An arginine in the middle of a helical surface is the most distinctive residue of this site: its long stem offers nonpolar packing, and its tip offers a positive charge. It belongs to the large ribosomal subunit protein uL29, our target, and the binder is a 126-residue nanobody. Every structure and outcome described here comes from computation, not from measurement.

Target sequence: MKPDEIRKMTKEERLRRLNELRLELIKLRMQARVGTLTNTARIRNIKRDIARILTIMREEELGISRK

Starting nanobody: QVQLQESGGGLVAAGGSLRLSCAASGNNIIILVAGWYRQAPGKERELVASINRDGDTRYADSVKGRFTISRDNAKNTVYLAMASLKPEDTAVYYCAAFIPNLDDDDDPFGLDKLYWGQGTQVTVSS

This is the structural model for those sequences.
């Protein structure tokens, strides 16, 4: 998910996406612990997307210019 | 356990300079956005300066041109260079940082947290 796409999202859309990603991450970590996970790259991609969404939200909260 | 530690405060004459440091300690620290806040006696805590991961910044109008926020990602440290200090800059200065908690399965609701330092006193004598 690209930063520009996230910047166009509303706060409600960002929070909904964060919750979906968080729930999927929990599920995938459980699968990894019990040895049934097949797509390990998905965990890394989810973490990256969560970090991007959080960064953009916190930049806006603190009034930092986007670029 | 993530901790923020400020240093570099003290007593300085008007027109002087100080440099504050804020070091984040813990495992796998990534600072998403950081800021310096200050609180003078009898006043509300106010944001003085903030910085994101790319080095983009924002300053309160009262400190523009005098204060510079910067960060060293390799050291997980945020700095506030203060110049041309005035008596009205006298306050306790707090470092704050948003740091992700992506590896803690025991806290599934907290994806990041705002951490605060204990504060460092800056006193500018007239």
């Amino acid at each position: 998910m690209k930063p520009d796409e996230i910047r166009k999202m509303t706060k409600e859309e960002r929070l909904r996406r964060l919750n979906e990603l968080r729930l999927e991450l929990i599920k995938l970590r459980m699968q990894a612990r019990v040895g049934t996970l097949t797509n390990t790259a998905r965990i890394r991609n989810i973490k990256r997307d969560i970090a991007r969404i959080l960064t953009i939200m916190r930049e806006e909260e603190l009034g930092i210019s986007r670029k | 356990q993530v901790q923020l530690q400020e240093s570099g405060g003290g007593l300085v004459a008007a027109g002087g300079s100080l440099r504050l440091s804020c070091a984040a300690s813990g495992n796998n620290i990534i600072i998403l956005v950081a800021g310096w806040y200050r609180q003078a006696p009898g006043k509300e805590r106010e944001l003085v300066a903030s910085i994101n991961r790319d080095g983009d910044t924002r300053y309160a109008d009262s400190v523009k041109g005098r204060f510079t926020i910067s960060r060293d990602n390799a050291k997980n440290t945020v700095y506030l260079a203060m110049a041309s200090l005035k008596p009205e800059d006298t306050a306790v200065y707090y470092c704050a940082a948003f740091i992700p908690n992506l590896d803690d399965d025991d806290d599934p609701f907290g994806l990041d947290k705002l951490y605060w330092g204990q504060g460092t006193q800056v006193t500018v004598s007239s």

Residues are numbered sequentially along each chain, not by an antibody scheme. The arginine is target Arg58. In the starting model, binder Val33 in CDR1 and Phe98 in CDR3 lie against it, while binder Asp112 pairs with its charge. CDR3 also brings Asp103 and Asp105 to a basic patch formed by target Arg29, Arg33 and Lys47, and CDR2 meets the target from Glu59 to Ile64. Each mutant is built on and compared with the reference, meaning the best design so far.

The mutant p.Phe98Tyr + p.Phe109Tyr scores above the starting design and becomes the reference. Binder residue 98 keeps its ring against target Arg58, but exchanges contact with target Leu62 for a hydrogen bond to Glu61, which a tyrosine hydroxyl can donate. Binder residue 109 loses its backbone hydrogen bond to target Arg22 and has no lasting partner. The replacements arrive together, so neither can take the credit alone.

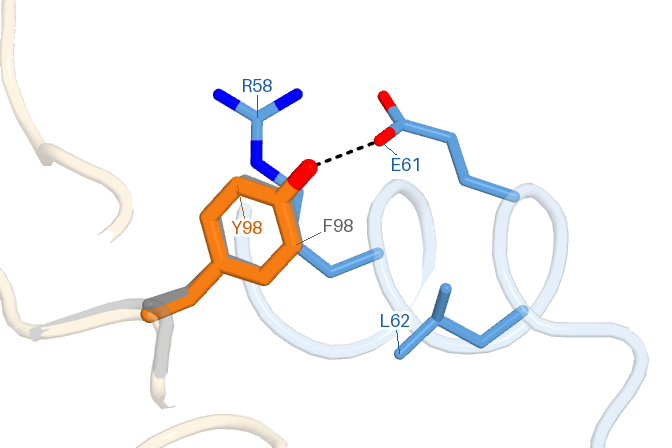
The p.Phe98Tyr replacement, with the old side chain in gray, the new one in orange, and target Arg58, Glu61 and Leu62 in blue. In every panel, a dashed line is a polar contact in that particular model; the text counts only contacts that most of the models share.

With p.Leu32Tyr, predicted affinity is lower, and the leucine stays. In CDR1, Leu32 rests on target Leu54, whereas tyrosine meets Thr55. Some packing is added elsewhere, but binder Tyr98 loses its hydrogen bond to target Glu61, and binder Leu102 lets go of target Arg29 and Ile50. The larger ring may shift how CDR3 sits.

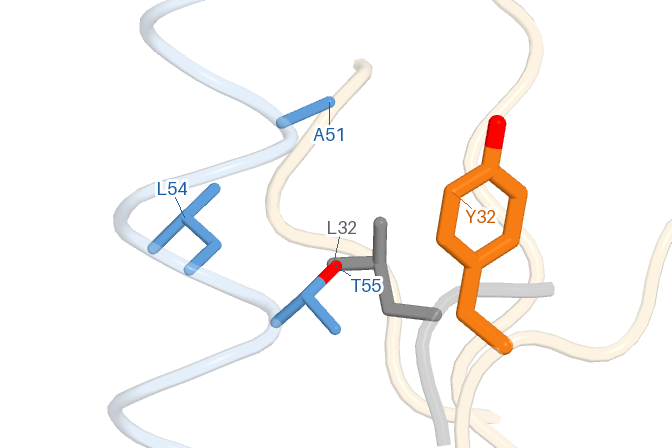
The p.Leu32Tyr replacement beside target Ala51, Leu54 and Thr55.

The replacement p.Tyr98Ile brings a large predicted loss. Tyrosine lies along target Arg58 and bonds to Glu61; with isoleucine, the nanobody cannot be placed reliably. A short, branched side chain is probably a poor substitute for a flat ring against arginine.

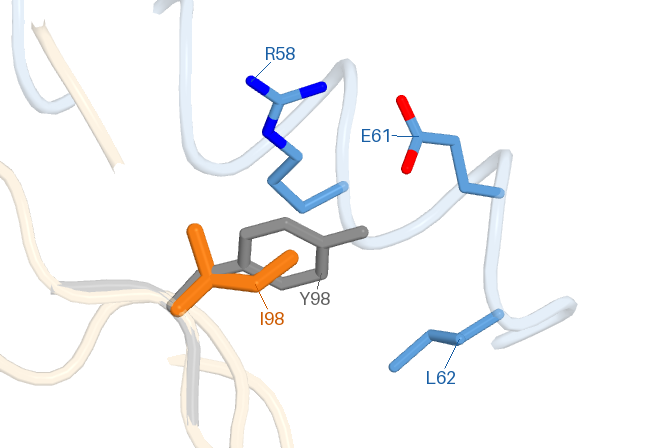
The p.Tyr98Ile mutant laid onto the reference pose, near target Arg58, Glu61 and Leu62.

For p.Leu102Trp, the result is a large predicted gain, and this mutant is the new reference. Leucine at this CDR3 position touches target Lys47 and Ile50. Tryptophan keeps both, retains the backbone hydrogen bond to target Arg29, and also reaches Leu25 and Ala51. Its broad indole seems to cover a nonpolar patch that leucine only partly fills. Elsewhere, binder Tyr109 engages target Arg22, binder Ser50 eases off target Leu62, and binder Asp56 comes near the like charge of target Glu59.

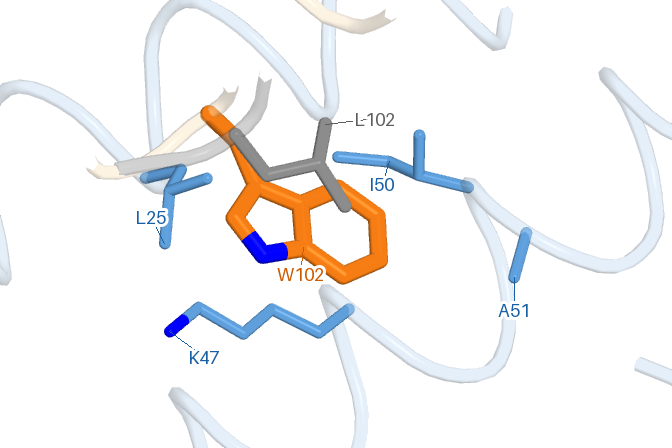
The p.Leu102Trp replacement among target Leu25, Lys47, Ile50 and Ala51.

The pair p.Leu32Arg + p.Asp56Ser scores far below the reference. Serine would remove the CDR2 charge near target Glu59, but arginine puts a charge where binder Leu32 meets nonpolar target Ala51 and Leu54. The latter is the more plausible problem, although there is no dependable model of the complex and the two effects are not separated.

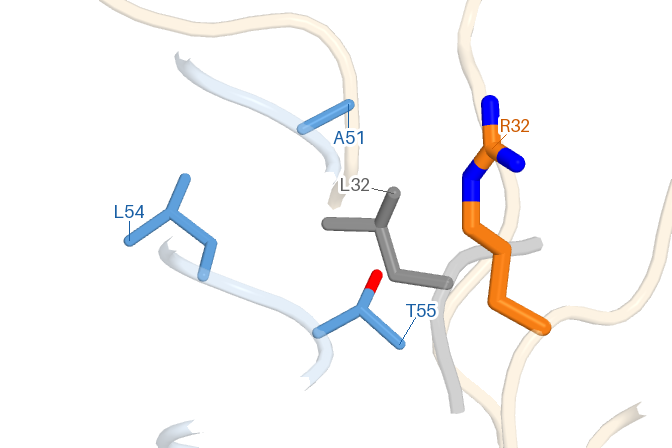
The p.Leu32Arg replacement with target Ala51, Leu54 and Thr55.

The mutant p.Asp112Met is predicted to destabilize the complex severely. Binder Asp112 touches target Leu54 and forms a salt bridge with target Arg58. Methionine could supply packing but cannot pair with a charge, and the mutant finds no well-defined position. This suggests that the salt bridge matters.

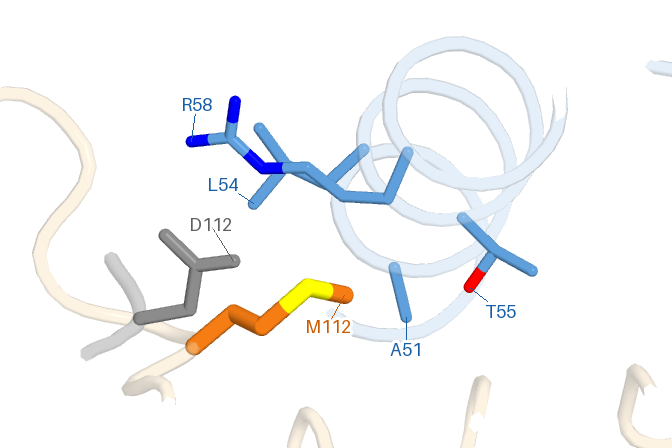
The p.Asp112Met replacement near target Ala51, Leu54, Thr55 and Arg58.

Next door, p.Leu111Asp gives much lower predicted affinity. Binder Leu111 nestles against target Leu18, Arg22 and Ile50, while the mutant's contacts are too uncertain to read. An acid might look attractive near an arginine, but burying a carboxylate beside leucine and isoleucine probably costs more than any charge pairing returns.

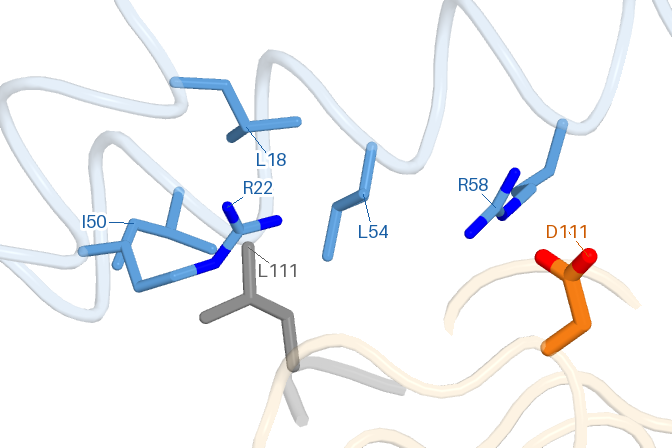
The p.Leu111Asp mutant laid onto the reference pose, with target Leu18, Arg22, Ile50, Leu54 and Arg58.

Combining p.Asn52Thr + p.Tyr98His is expected to hurt greatly. In the reference, Asn52 of CDR2 touches target Thr55 and hydrogen-bonds to Glu59, while binder Tyr98 engages target Arg58 and Glu61. No trustworthy arrangement emerges for the mutant. Threonine branches close to the backbone, and histidine offers a smaller, more polar ring; either could be responsible.

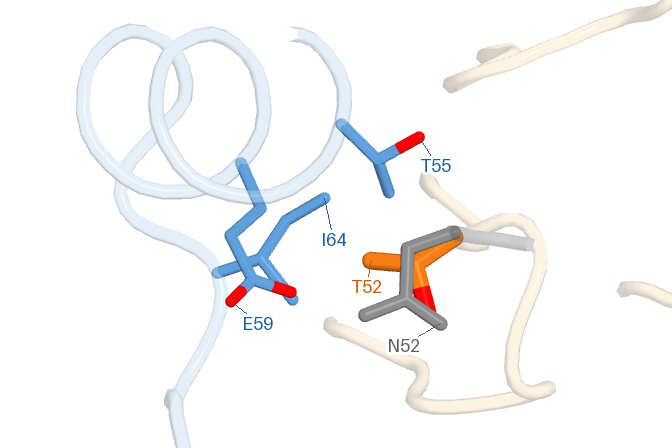
The p.Asn52Thr replacement beside target Thr55, Glu59 and Ile64.

With p.Tyr98Phe + p.Leu111Tyr comes a large predicted loss. Binder Phe98 stays on target Arg58, trading the Glu61 bond for contact with Leu62. Binder Tyr111 keeps target Leu18 and Arg22, moves from Ile50 to Leu54, and bonds to the backbone of Asn19. Meanwhile, binder Asp105 loses its salt bridges to target Arg29 and Arg33, and binder Tyr109 its backbone bond to target Arg22. Extra bulk at 111 may displace the loop, so that a new local bond comes at a cost farther away.

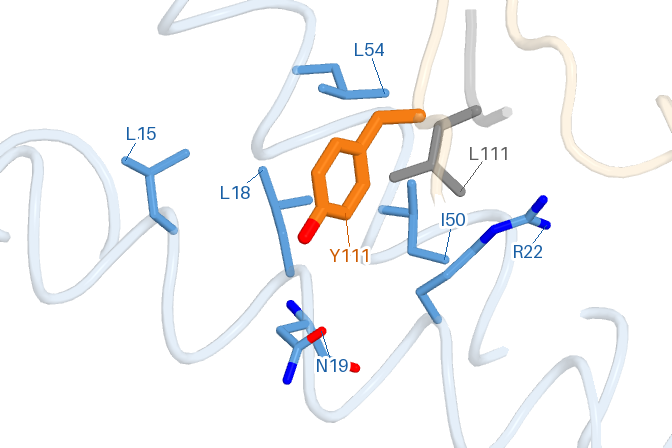
The p.Leu111Tyr replacement among target Leu18, Asn19, Arg22, Ile50 and Leu54.

The mutant p.Val33Tyr + p.Ser50Gly scores far below the reference, and its placement is unresolved. Binder Val33 fits among target Thr55, Arg58, Glu59 and Leu62, where tyrosine may be too large. Binder Ser50 only grazes target Leu62, but glycine could loosen the base of CDR2, so the cause remains open.

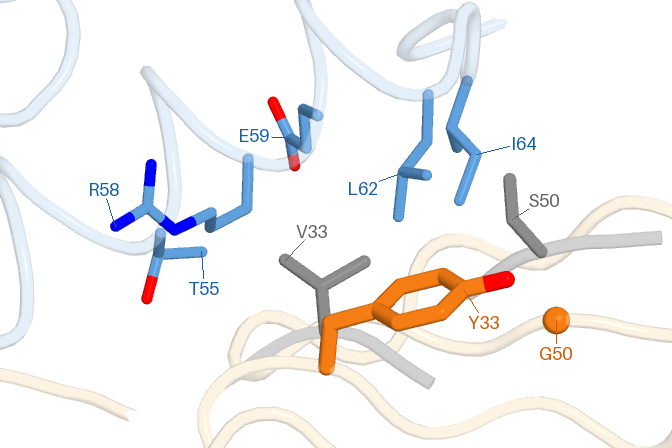
The p.Val33Tyr + p.Ser50Gly replacements with target Thr55, Arg58, Glu59, Leu62 and Ile64.

With p.Tyr98Asp, predicted affinity is far lower, and no convincing complex forms in the model. Aspartate removes the ring that lies on target Arg58 and substitutes a negative charge for the hydrogen-bond donor facing target Glu61. Lost packing and repulsion may both contribute.

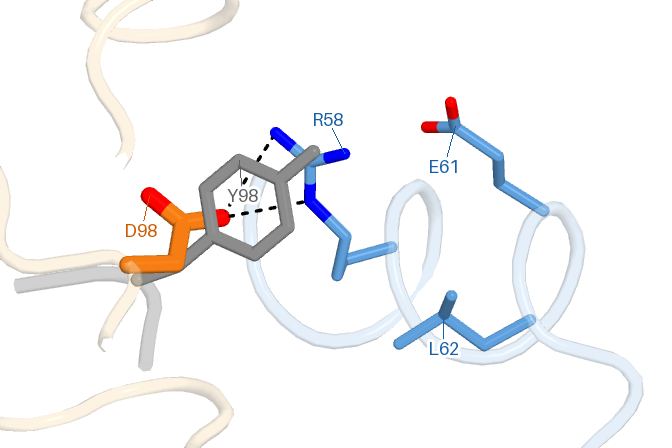
The p.Tyr98Asp replacement near target Arg58, Glu61 and Leu62.

Together, p.Ala34Phe + p.Trp102Ile are predicted to destabilize the complex greatly. Binder Ala34 in CDR1 has no persistent target contact, whereas Trp102 spans target Leu25, Lys47, Ile50 and Ala51. Isoleucine probably covers less of that patch, and phenylalanine might crowd the nanobody's own structure. Without a reliable bound position, we cannot tell these explanations apart.

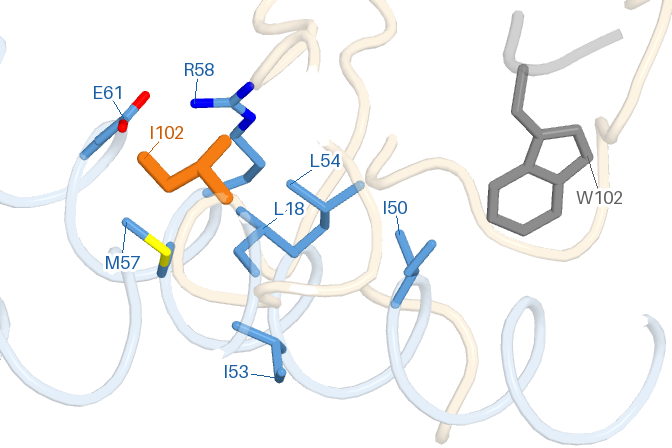
The p.Trp102Ile replacement, with the mutant laid onto the reference pose and target Leu18, Ile50, Leu54 and Arg58 among the residues drawn.

The mutant p.Tyr98Phe + p.Asp103Asn shows a large predicted loss. Binder Phe98 again exchanges target Glu61 for Leu62. Binder Asp103 forms salt bridges with target Arg29 and Lys47, but asparagine, similar in size and uncharged, merely brushes Arg29. Binder Trp102 also loses target Ala51, and binder Tyr109 loses target Arg22. The charge at 103 may help to hold the whole loop in place.

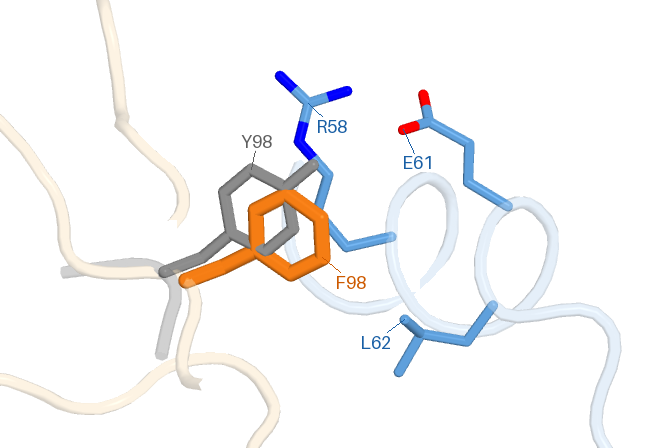
The p.Tyr98Phe replacement with target Arg58, Glu61 and Leu62.

The pair p.Val33Gly + p.Asn52Arg is expected to hurt badly. Glycine removes the side chain that sits among target Thr55, Arg58, Glu59 and Leu62. Arginine at binder position 52 could in principle pair with target Glu59, but it may be too long for the space that asparagine occupies. The modelled complex is too uncertain to show which replacement matters more.

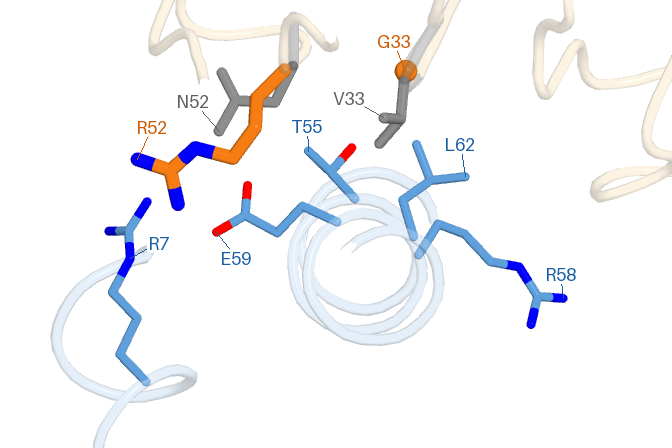
The p.Val33Gly + p.Asn52Arg mutant laid onto the reference pose, near target Thr55, Arg58, Glu59 and Leu62.

On its own, p.Tyr98Leu scores far below the reference. The tyrosine's contacts with target Arg58 and Glu61 give way to an uncertain binding arrangement. Leucine fares like isoleucine, which suggests that hydrophobicity alone is not enough at this position.

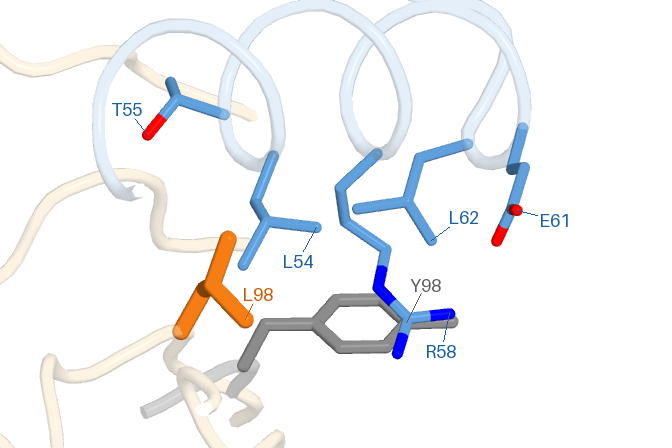
The p.Tyr98Leu replacement with target Leu54, Thr55, Arg58, Glu61 and Leu62.

The single replacement p.Tyr98Phe leaves predicted affinity about the same, and the reference keeps its tyrosine. Phenylalanine still lies on target Arg58 and touches Leu62 instead of bonding to Glu61, while binder Asp56 is no longer close to target Glu59. The six-membered ring therefore seems to matter more than the hydroxyl. This result also points to p.Leu111Tyr and p.Asp103Asn as the likely causes of the predicted losses in the two double mutants containing p.Tyr98Phe.

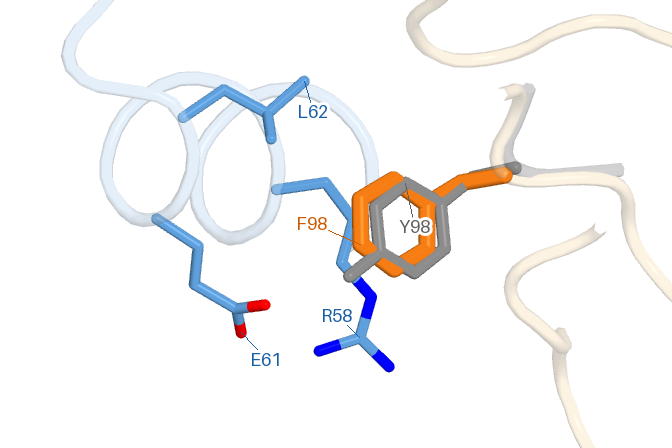
The p.Tyr98Phe replacement beside target Arg58, Glu61 and Leu62.

In CDR2, p.Asn52Gly is predicted to stabilize the complex, and this mutant becomes the reference. Asparagine's packing on target Thr55 and hydrogen bond to Glu59 are gone, and glycine only skims target Glu59 and Ile64. Its neighbours gain, however: the backbone of binder Arg53 bonds to target Glu59, and binder Ser50 rests on target Leu62 and bonds to its backbone. Binder Asp56 also leaves the like charge of target Glu59. Removing the side chain probably lets the loop settle more snugly, which threonine and arginine would not allow.

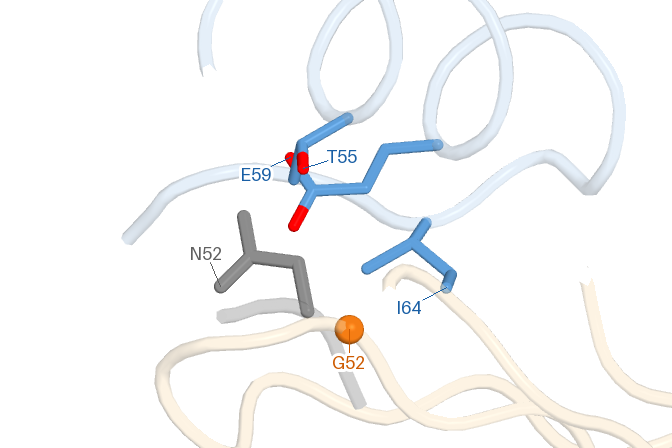
The p.Asn52Gly replacement near target Thr55, Glu59 and Ile64.

The reversal p.Trp102Leu gives a large predicted loss, so the tryptophan stays. Leucine keeps the backbone bond to target Arg29 and the packing on Lys47 and Ile50, but no longer reaches Leu25 or Ala51. Binder Arg58 also loses target Ile64, and binder Tyr109 loses target Ile26. Tested alone in both directions, this exchange supports the idea that the patch needs the breadth of an indole.

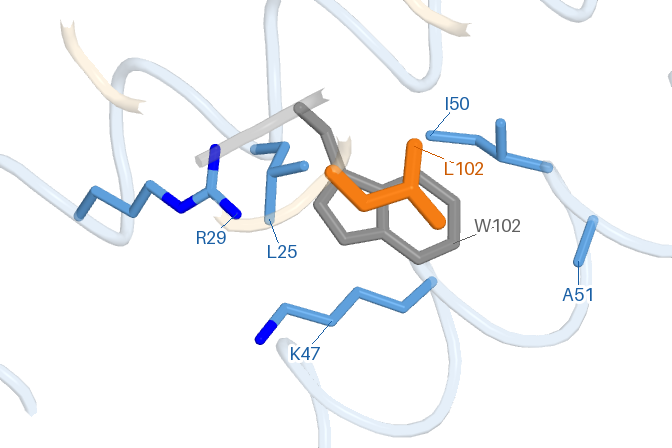
The p.Trp102Leu replacement among target Leu25, Arg29, Lys47, Ile50 and Ala51.

The best design overall is p.Asn52Gly + p.Phe98Tyr + p.Leu102Trp + p.Phe109Tyr. It scores far above the starting nanobody, and its interface is predicted with confidence.

Final nanobody: QVQLQESGGGLVAAGGSLRLSCAASGNNIIILVAGWYRQAPGKERELVASIGRDGDTRYADSVKGRFTISRDNAKNTVYLAMASLKPEDTAVYYCAAYIPNWDDDDDPYGLDKLYWGQGTQVTVSS

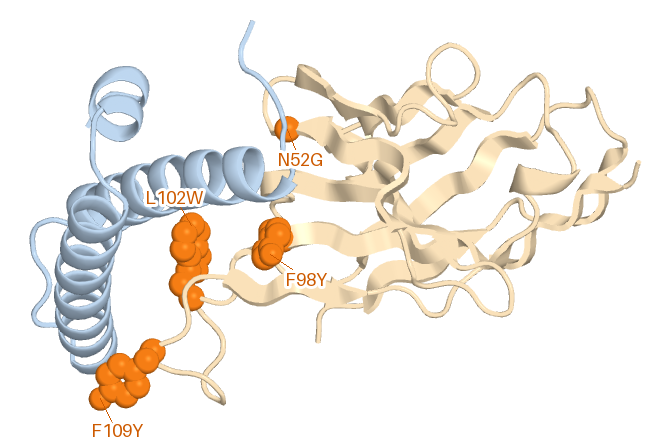
The whole final complex, with the target in pale blue, the binder in pale orange, and the side chains that differ from the start as orange spheres.

The predictions favor a binder whose CDR3 combines nonpolar packing with well-placed acids. Around target Arg58, they favor tyrosine or phenylalanine at binder position 98 and aspartate at 112. Tryptophan at binder position 102 covers target Leu25, Lys47, Ile50 and Ala51, aspartate at 103 pairs with target Arg29 and Lys47, and leucine at 111 fits against target Leu18, Arg22 and Ile50. In CDR2, glycine at 52 appears to let its neighbours bond to target Glu59 and Leu62. In CDR1, the modest nonpolar side chains of Leu32 and Val33 are worth keeping, although the evidence for Val33 comes only from double mutants. On the binder, the predictions argue against aliphatic or acidic residues at 98, a smaller aliphatic residue at 102, loss of the charge at 103 or 112, an acid or a bulky ring at 111, and tyrosine at 32.